Mutations in a helical minibinder against a Clostridium kluyveri transducer domain

Target, from a methyl-accepting transducer domain-containing protein of Clostridium kluyveri: MAQKNVIDSNKINAEVNENTEQSNKLFLMIENSINDMLTNVDILTEKINQVELNKNSVIQAIRNISDISQESSAGSQQLAASVEEQNNSIEAINENMQELKNIYVELNNIINRFNL

Starting binder, 94 residues: SEEARELFKEAFDALDRVERALDRIEENTEKIIKVLNKQIEELEKQGKDEEAERLKEIVKELRESAKKQLKEAREAVEKIKENAEEAEELIDKA

A model of the two together, with the target as the first chain:
């Protein structure tokens, strides 16, 4: 009776210690995964900004075509109409970029609410 | 916990919206390229070969950079999804 109670108490203590170590390991792994999410959200923002830089070359091309299209020939009128179509597509890209910036802020807020 | 599951659902929904916005950027980039190709043809008809060649360079650079940049952004989305799935599974174990 007394020897069995000592053995049972030692087994329970060993199980509590092992469970505590497993819990600490799990919490560290959770923290690491969440920090990786923050890192990859920042990387996503960098890649999004690279798309915005390519837009400047297209805008300059549009300005050059606009200068050419000031002639009053039928071909120059087709060039002028196509400039407006390109401006609409660029405006749509600007709206998509603003949406991505808003989602970036939202993702950061979501991740920060995990209360690590 | 139930609060953590709600936060992960919000994160996955936000990541889906990122993917849809990237798809729309790709679609509008292709529209720009399509119009640039029409402008190249019209400039060639006008004998303005130097301007047409400049637009061909812009089309080539835009297509290559958009393909690379969109691929890298989509890969970052997938890594965030993988991190979120791993964190969600670990929290369910705790």
């Amino acid at each position: 009776m007394a020897q069995k109670n000592v053995i049972d108490s030692n087994k329970i203590n060993a199980e509590v210690n092992e469970n505590t170590e497993q819990s600490n390991k799990l919490f560290l792994m959770i923290e690491n995964s969440i920090n990786d999410m923050l890192t990859n959200v920042d990387i996503l923002t960098e890649k999004i900004n690279q798309v915005e830089l390519n837009k400047n070359s297209v805008i300059q091309a549009i300005r050059n075509i606009s200068d050419i299209s000031q002639e009053s020939s039928a071909g120059s009128q087709q060039l002028a109409a196509s400039v407006e179509e390109q401006n609409n597509s660029i405006e749509a890209i600007n709206e998509n970029m603003q949406e991505l910036k808003n989602i970036y802020v939202e993702l950061n807020n979501i991740i920060n609410r995990f209360n690590l | 916990s139930e609060e953590a599951r709600e936060l992960f659902k919000e994160a996955f929904d936000a990541l889906d919206r990122v993917e849809r916005a990237l798809d729309r950027i790709e679609e509008n980039t292709e529209k720009i390229i399509k119009v640039l190709n029409k402008q190249i043809e019209e400039l060639e008809k006008q004998g303005k070969d130097e301007e047409a060649e400049r637009l061909k360079e812009i089309v080539k650079e835009l297509r290559e950079s958009a393909k690379k940049q969109l691929k890298e952004a989509r890969e970052a989305v997938e890594k965030i999804k993988e991190n979120a799935e791993e964190a969600e599974e670990l929290i369910d174990k705790a």

The site is a long helical surface where hydrophobic side chains alternate with polar ones. The starting binder's first helix runs from target Phe114 past Leu100 and Gln86 to Ile68, and its second continues past target Val58, Asn54 and Leu44 to Leu26. All structures and binding outcomes here are computed, not measured. Each design is compared with the template, the best design up to that point, and mutations are always in the binder.

1. The design with serine in place of Val18 and leucine in place of Asn83 ranks about level with the template for predicted binding. Position 18 trades packing on target Leu100 and Ile103 for a hydrogen bond to target Asn96, while Leu83 lies on target Asp36 and Met37 as the asparagine did. The pose shifts, taking binder Leu7 from target Arg113 and Phe114 to Ile103 and Glu106. Gains and losses may cancel, and the template is unchanged.

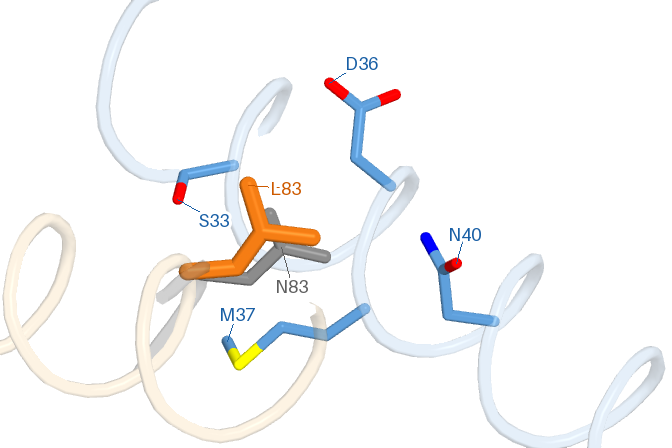
Leucine in place of Asn83 near target Asp36 and Met37, with the old binder laid onto the new pose, the old side chain gray, the new one orange and target residues blue. These views use one predicted model apiece and draw its polar contacts as dashes; only those that persist from model to model count as bonds in the text.

2. Modeling tryptophan in place of Asn28 greatly destabilizes the predicted complex. Asn28, in the first helix, packs on target Ile93, but the mutant cannot be placed on the target with confidence. The large indole ring plausibly lacks room between the helices.

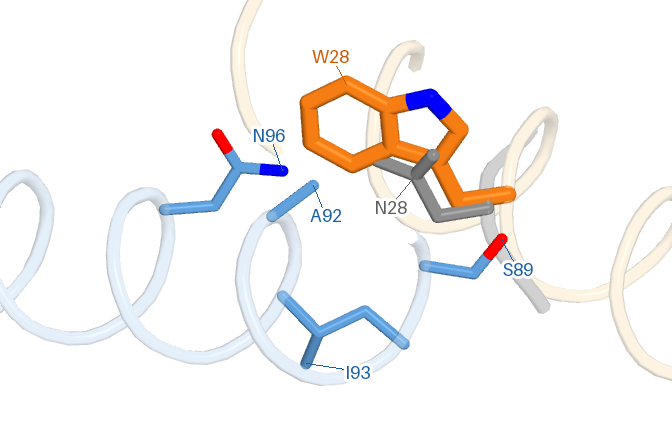
Tryptophan in place of Asn28, laid onto the template's pose, near target Ser89, Ala92, Ile93 and Asn96.

3. The binder bearing leucine in place of both Gln39 and Ala76 is expected to hold the target less well than the template. Gln39 packs on target Ile65 and Leu79 and hydrogen-bonds to target Ser82 and Gln86, while Ala76 rests on target Leu44. No reliable pose emerges for the mutant. Leucine cannot make those hydrogen bonds and may crowd position 76, but the two effects are not separated.

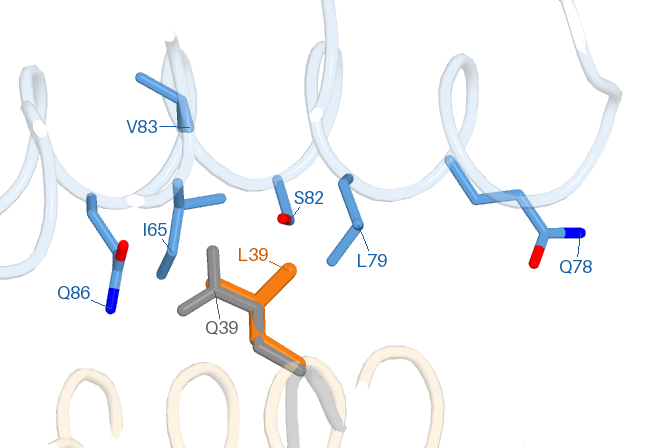
Leucine in place of Gln39, laid onto the template's pose, near target Ile65, Leu79, Ser82 and Gln86.

4. Tyrosine in place of Leu62, with alanine in place of Ile80, makes predicted binding stronger. Both lie in the second helix. Tyr62 keeps the leucine's contact with target Val58 and adds Asn54, a mixed patch that may suit a ring with a polar tip. Ile80 packed on target Met37, Asn40 and Val41, whereas Ala80 only grazes the first two, perhaps letting the helices settle differently. The pose shifts, bringing binder Leu7 onto target Glu106 and Leu107 and binder Glu3 into a salt bridge with target Arg113. Neither mutation can be credited alone, and both enter the new template.

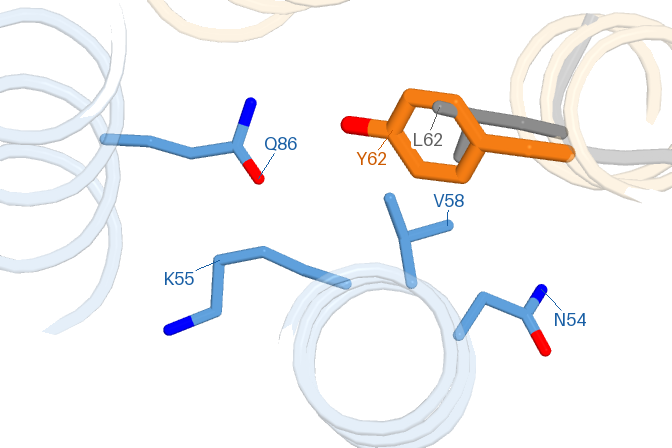
Tyrosine in place of Leu62 near target Asn54, Val58 and Gln86, with the old binder laid onto the new pose.

5. Against this template, the design with valine in place of Ala73 and glutamine in place of Ala87 ranks far lower for predicted binding. Ala73 lightly touches target Leu44, Lys47 and Ile48, and Ala87 lightly touches target Ile30, Ser33 and Ile34. The mutant adopts a different pose, with Val73 on target Ser33 and Met37 and Gln87 on target Asn19. One or both alanines probably mark a close approach that larger side chains disrupt.

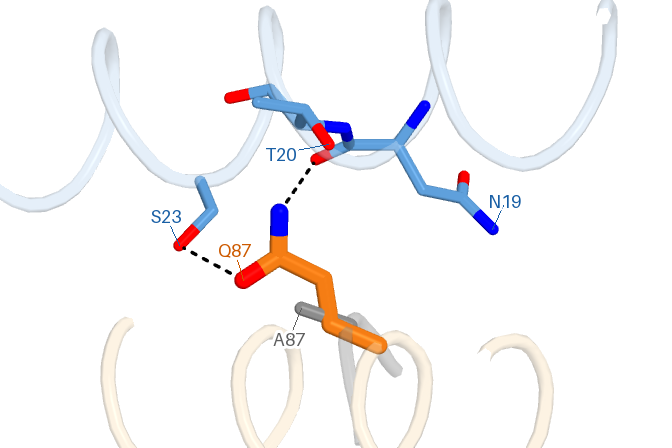
Glutamine in place of Ala87 near target Asn19, Thr20 and Ser23, with the old binder laid onto the new pose.

6. When leucine in place of Ala11 and tyrosine in place of Arg17 are modeled, the complex is destabilized. Leu11 extends the alanine's contact with target Ile103 to Met37 and Leu100. Tyr17 still packs on target Asn96 but lacks the arginine's hydrogen bond to it and its salt bridge with target Glu99. Those polar losses may outweigh the added packing.

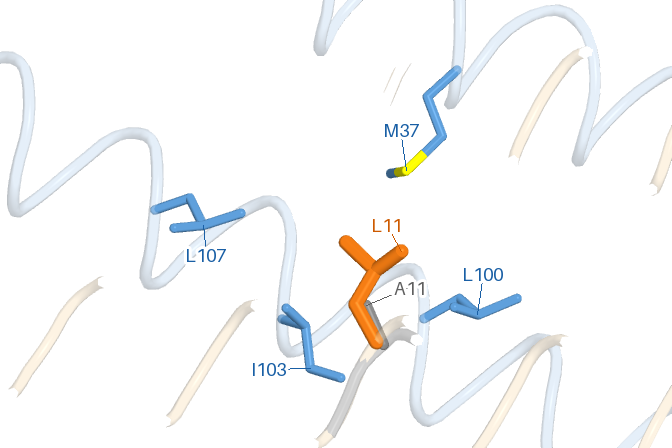
Leucine in place of Ala11 near target Met37, Leu100, Ile103 and Leu107.

7. The binder bearing isoleucine in place of Val35 is predicted to hold the target about as well as the template. Val35, late in the first helix, packs on target Gly75, whereas the longer isoleucine lies on target Gln78 and Leu79. One modest contact seems as good as the other, and the valine stays.

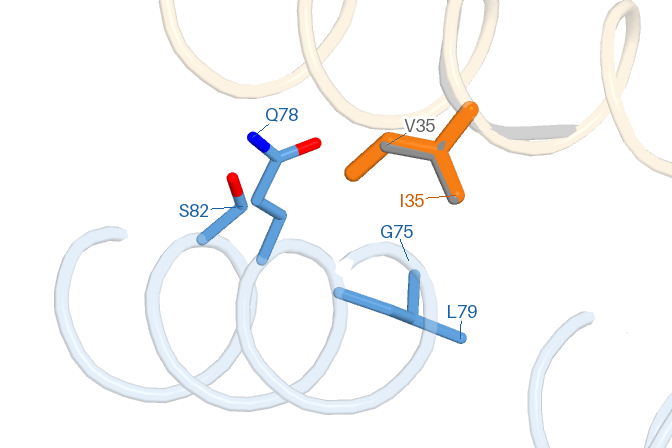
Isoleucine in place of Val35 near target Gly75, Gln78 and Leu79.

8. Glutamate in place of Leu7, with methionine in place of Ile91, makes predicted binding much weaker. Leu7 packs on target Ile103, Glu106 and Leu107. In a shifted pose, Glu7 instead meets target Phe114 and forms a salt bridge with target Arg113, which binder Glu3 no longer pairs with. Met91 keeps the isoleucine's contact with target Ile30. The likelier cause is position 7, where a negative charge would suit neither the hydrophobic patch nor its neighboring glutamate.

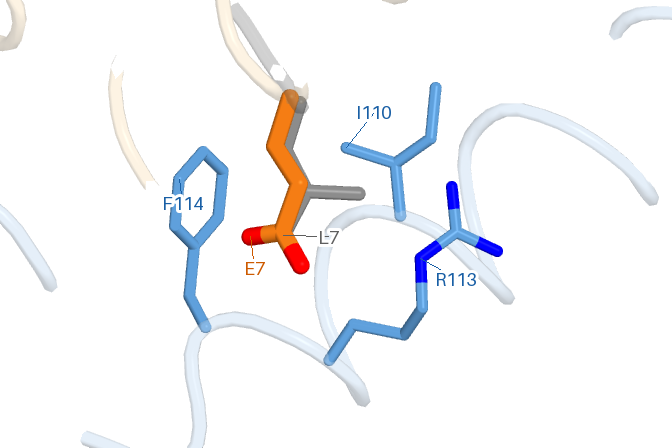
Glutamate in place of Leu7 near target Ile110, Arg113 and Phe114, with the old binder laid onto the new pose.

9. The design with phenylalanine in place of Leu7 and lysine in place of Arg17 ranks below the template for predicted binding. Phe7 retains the leucine's partners and adds target Ile110. Lys17 packs on target Asn96 but, despite its charge, loses both the hydrogen bond and the salt bridge with target Glu99. As in design 6, this suggests that arginine's reach and branched polar head matter, although the second mutation may contribute.

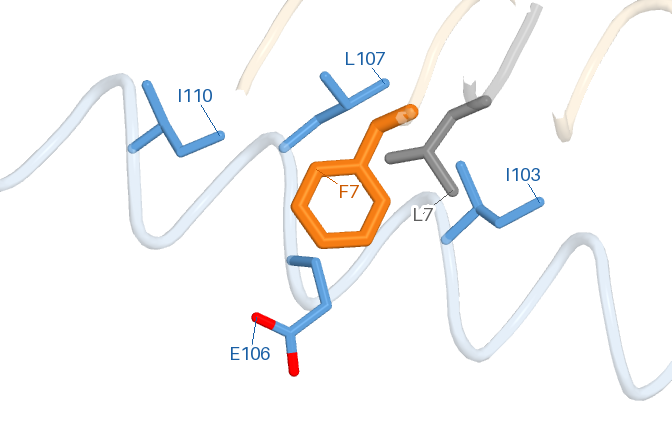
Phenylalanine in place of Leu7 near target Ile103, Glu106, Leu107 and Ile110.

10. Modeling alanine in place of Leu36 and tyrosine in place of Leu43 destabilizes the complex. Ala36 retains little of the leucine's packing on target Ile62, while Tyr43 lies on target Ile68 as its predecessor did. Binder Ile32 also leaves target Ser82, and binder Glu42 nears the like-charged target Glu71. Thinner hydrophobic packing and charge repulsion could both contribute.

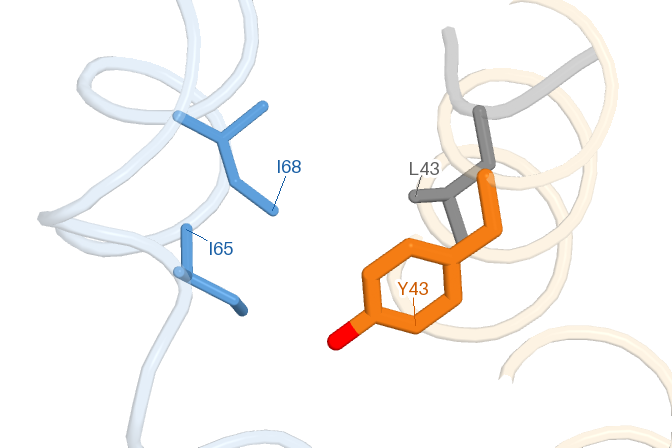
Tyrosine in place of Leu43 near target Ile65 and Ile68.

11. The binder bearing tryptophan in place of Val35 is expected to grip the target about as well as the template. Where valine touches target Gly75, tryptophan also spans target Ile62, Ile68 and Leu79 and hydrogen-bonds to the Gly75 backbone. However, binder Asn28 and Ile32 lose contact with target Glu85 and Ser82, respectively, which may offset the gain. The valine is again retained.

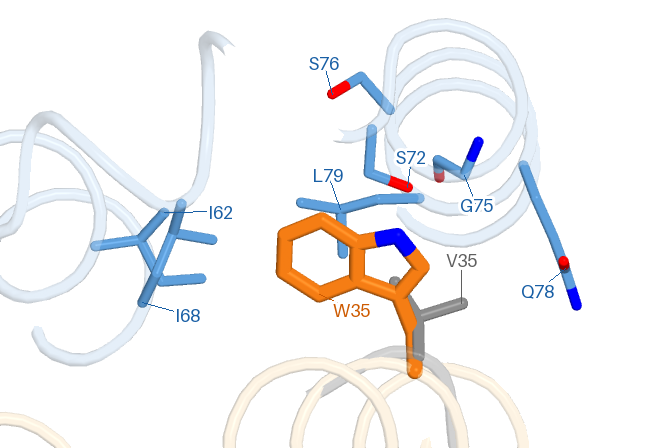
Tryptophan in place of Val35 near target Ile62, Ile68, Gly75 and Leu79.

12. Asparagine in place of Ala66 makes predicted binding stronger. The alanine, in the second helix, has no consistent target contact, whereas Asn66 hydrogen-bonds to target Asn54. Binder Tyr62 gains a hydrogen bond to target Gln86, binder Asn28 packs on that glutamine, and binder Val35 reaches target Leu79, although binder Leu43 leaves target Ile68. The small amide appears to complete a polar network in mid-interface. This design becomes the template.

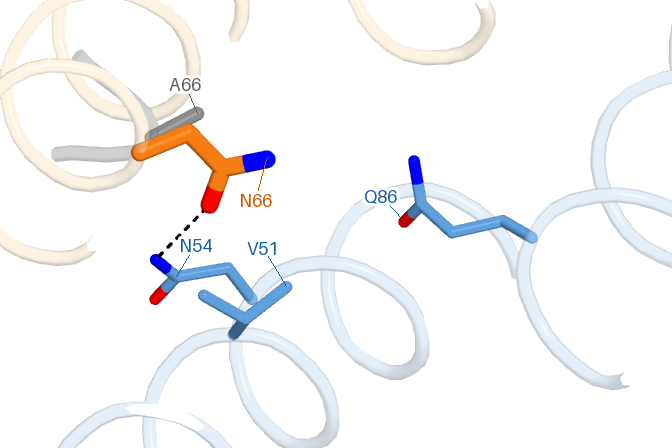
Asparagine in place of Ala66 near target Val51, Asn54 and Gln86.

13. The design with methionine in place of Leu43 and lysine in place of Glu51 ranks above the template for predicted binding. These residues flank the loop between the binder's helices. Position 43 moves from target Ile65 to Ser66. Glu51 only brushed target Ile68, but Lys51 packs on target Ile65, as binder Arg54 now does. Long, flexible side chains may fit this end of the site better, though neither mutation is tested alone. Both are carried forward.

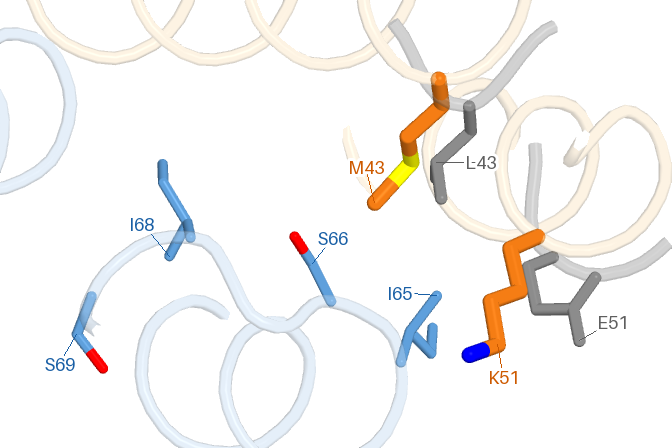
Methionine in place of Leu43 and lysine in place of Glu51 near target Ile65, Ser66 and Ile68.

14. When arginine in place of Gln39 is modeled, the stability of the complex is essentially unaffected. Gln39 packs on target Ile68 in this template, while Arg39 packs on target Ile62 and hydrogen-bonds to target Ser66. Either long polar side chain seems acceptable, and the glutamine stays.

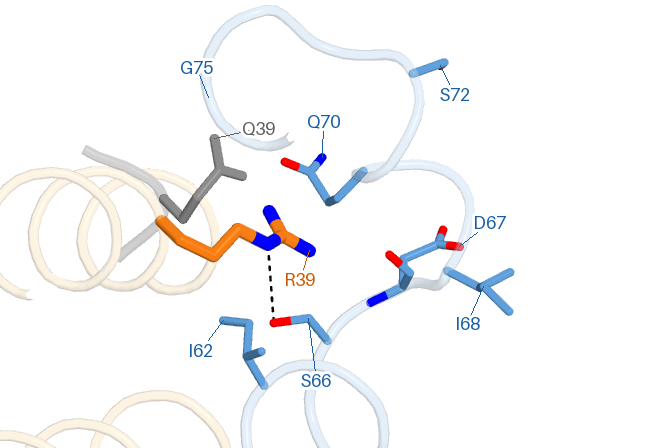
Arginine in place of Gln39 near target Ile62, Ser66 and Ile68.

15. The binder bearing serine in place of both Asn83 and Ala94 is predicted to hold the target about as well as the template. Ser83 still touches target Asp36 and Met37 but loses hydrogen bonds to the Met37 backbone and target Asn40. At the binder's C terminus, contact with target Leu26 becomes marginal. These interactions seem dispensable or are offset elsewhere, and neither mutation is kept.

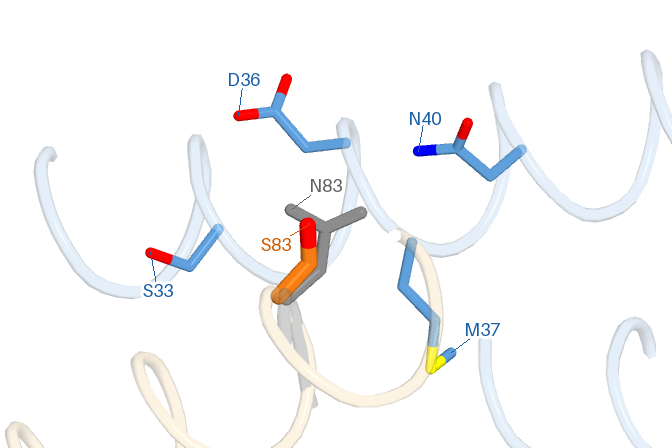
Serine in place of Asn83 near target Asp36, Met37 and Asn40.

16. Valine in place of Ala14, with leucine in place of Ile25, makes predicted binding much weaker. Val14 adds target Glu99 to the alanine's partners, Asn96 and Leu100. Leu25 adds target Val51 and Ile93 to the isoleucine's Gln86, Ser89 and Ile90. Meanwhile binder Arg17 and Val18 lose packing on target Asn96 and Leu44, respectively. The first helix may be pushed out of its seat, but the contacts do not explain so large a drop.

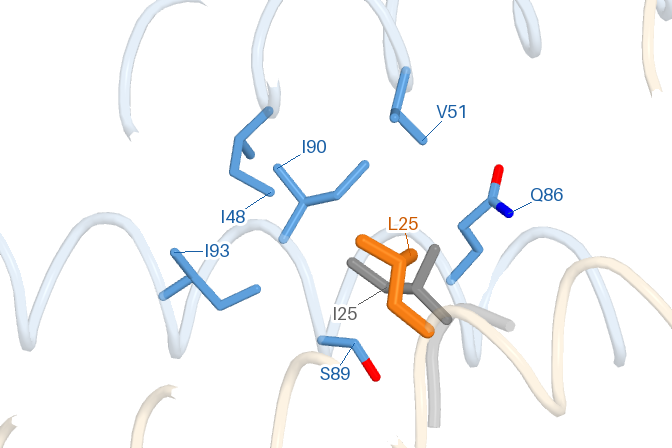
Leucine in place of Ile25 near target Val51, Gln86, Ser89, Ile90 and Ile93.

17. The design with serine in place of Leu7 and lysine in place of Ala73 ranks far below the template for predicted binding. Ser7 keeps target Leu107 but loses Ile103 and Glu106. Where alanine skimmed target Leu44 and Lys47, Lys73 packs on target Lys47, Ile48 and Val51 and hydrogen-bonds to the Lys47 backbone. Lost hydrophobic cover and a bulky charge in a tight space are both plausible causes, consistent with designs 8 and 5.

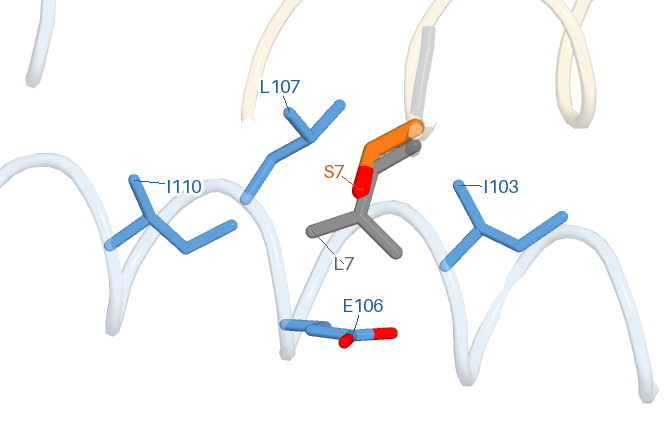
Serine in place of Leu7 near target Ile103, Glu106 and Leu107.

18. Modeling arginine in place of Gln39 and alanine in place of Ile58 leaves the complex about as stable as before. Position 39 again moves from target Ile68 to Ile62. Ile58 packs on target Ala61, while Ala58 makes only faint contact with target Val58 and Ala61. Since the arginine alone is neutral, the isoleucine's bulk probably adds little. The template is unchanged.

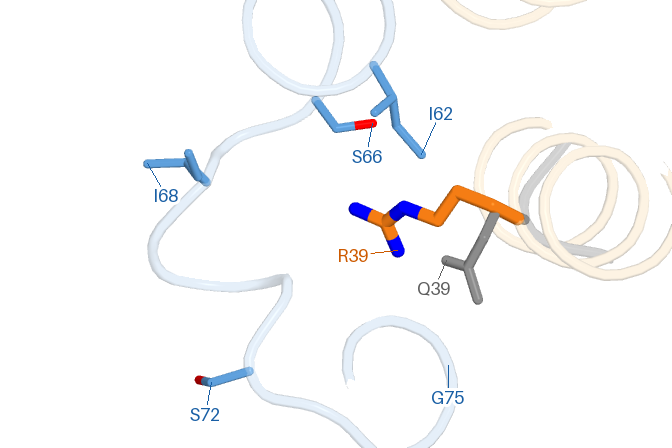
Arginine in place of Gln39 near target Ile62, Ser66 and Ile68.

The best design overall is design 13, which carries Met43, Lys51, Tyr62, Asn66 and Ala80. It has a confidently modeled interface and is predicted to bind far better than the starting binder.

Final binder: SEEARELFKEAFDALDRVERALDRIEENTEKIIKVLNKQIEEMEKQGKDEKAERLKEIVKEYRESNKKQLKEAREAVEKAKENAEEAEELIDKA

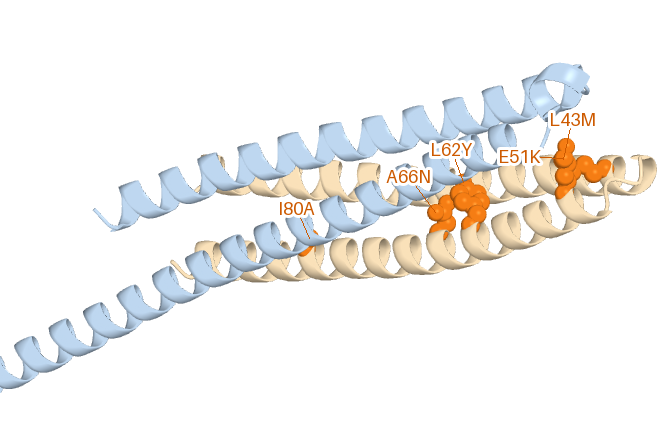
The whole final complex, with the target pale blue, the binder pale orange and side chains that differ from the start shown as orange spheres.

For this target, the predictions favor two long helices with hydrophobic packing distributed around a polar center. In that center, binder Asn66 and Ser65 hydrogen-bond to target Asn54, and binder Tyr62 packs on target Val58 while bonding to Gln86. Asn66 is the only gain traced to a single mutation. The favored aliphatic contacts are binder Leu7 on target Ile103 and Leu107, binder Ile25 on target Ile90, and binder Leu36 on target Ile62. Arginine at binder position 17 suits target Asn96 and Glu99, and flexible side chains at 43 and 51 suit target Ile65 and Ser66. Binder positions 35, 39, 58 and 83 tolerate some variation.

The predictions disfavor tryptophan at binder position 28. Paired mutations also argue, less directly, against polar residues at 7, replacing Arg17, and enlarging the alanines at 14, 73 and 87. Extra contacts from a larger side chain often bring no predicted gain, so the fit of the whole helix appears to matter more than local bulk.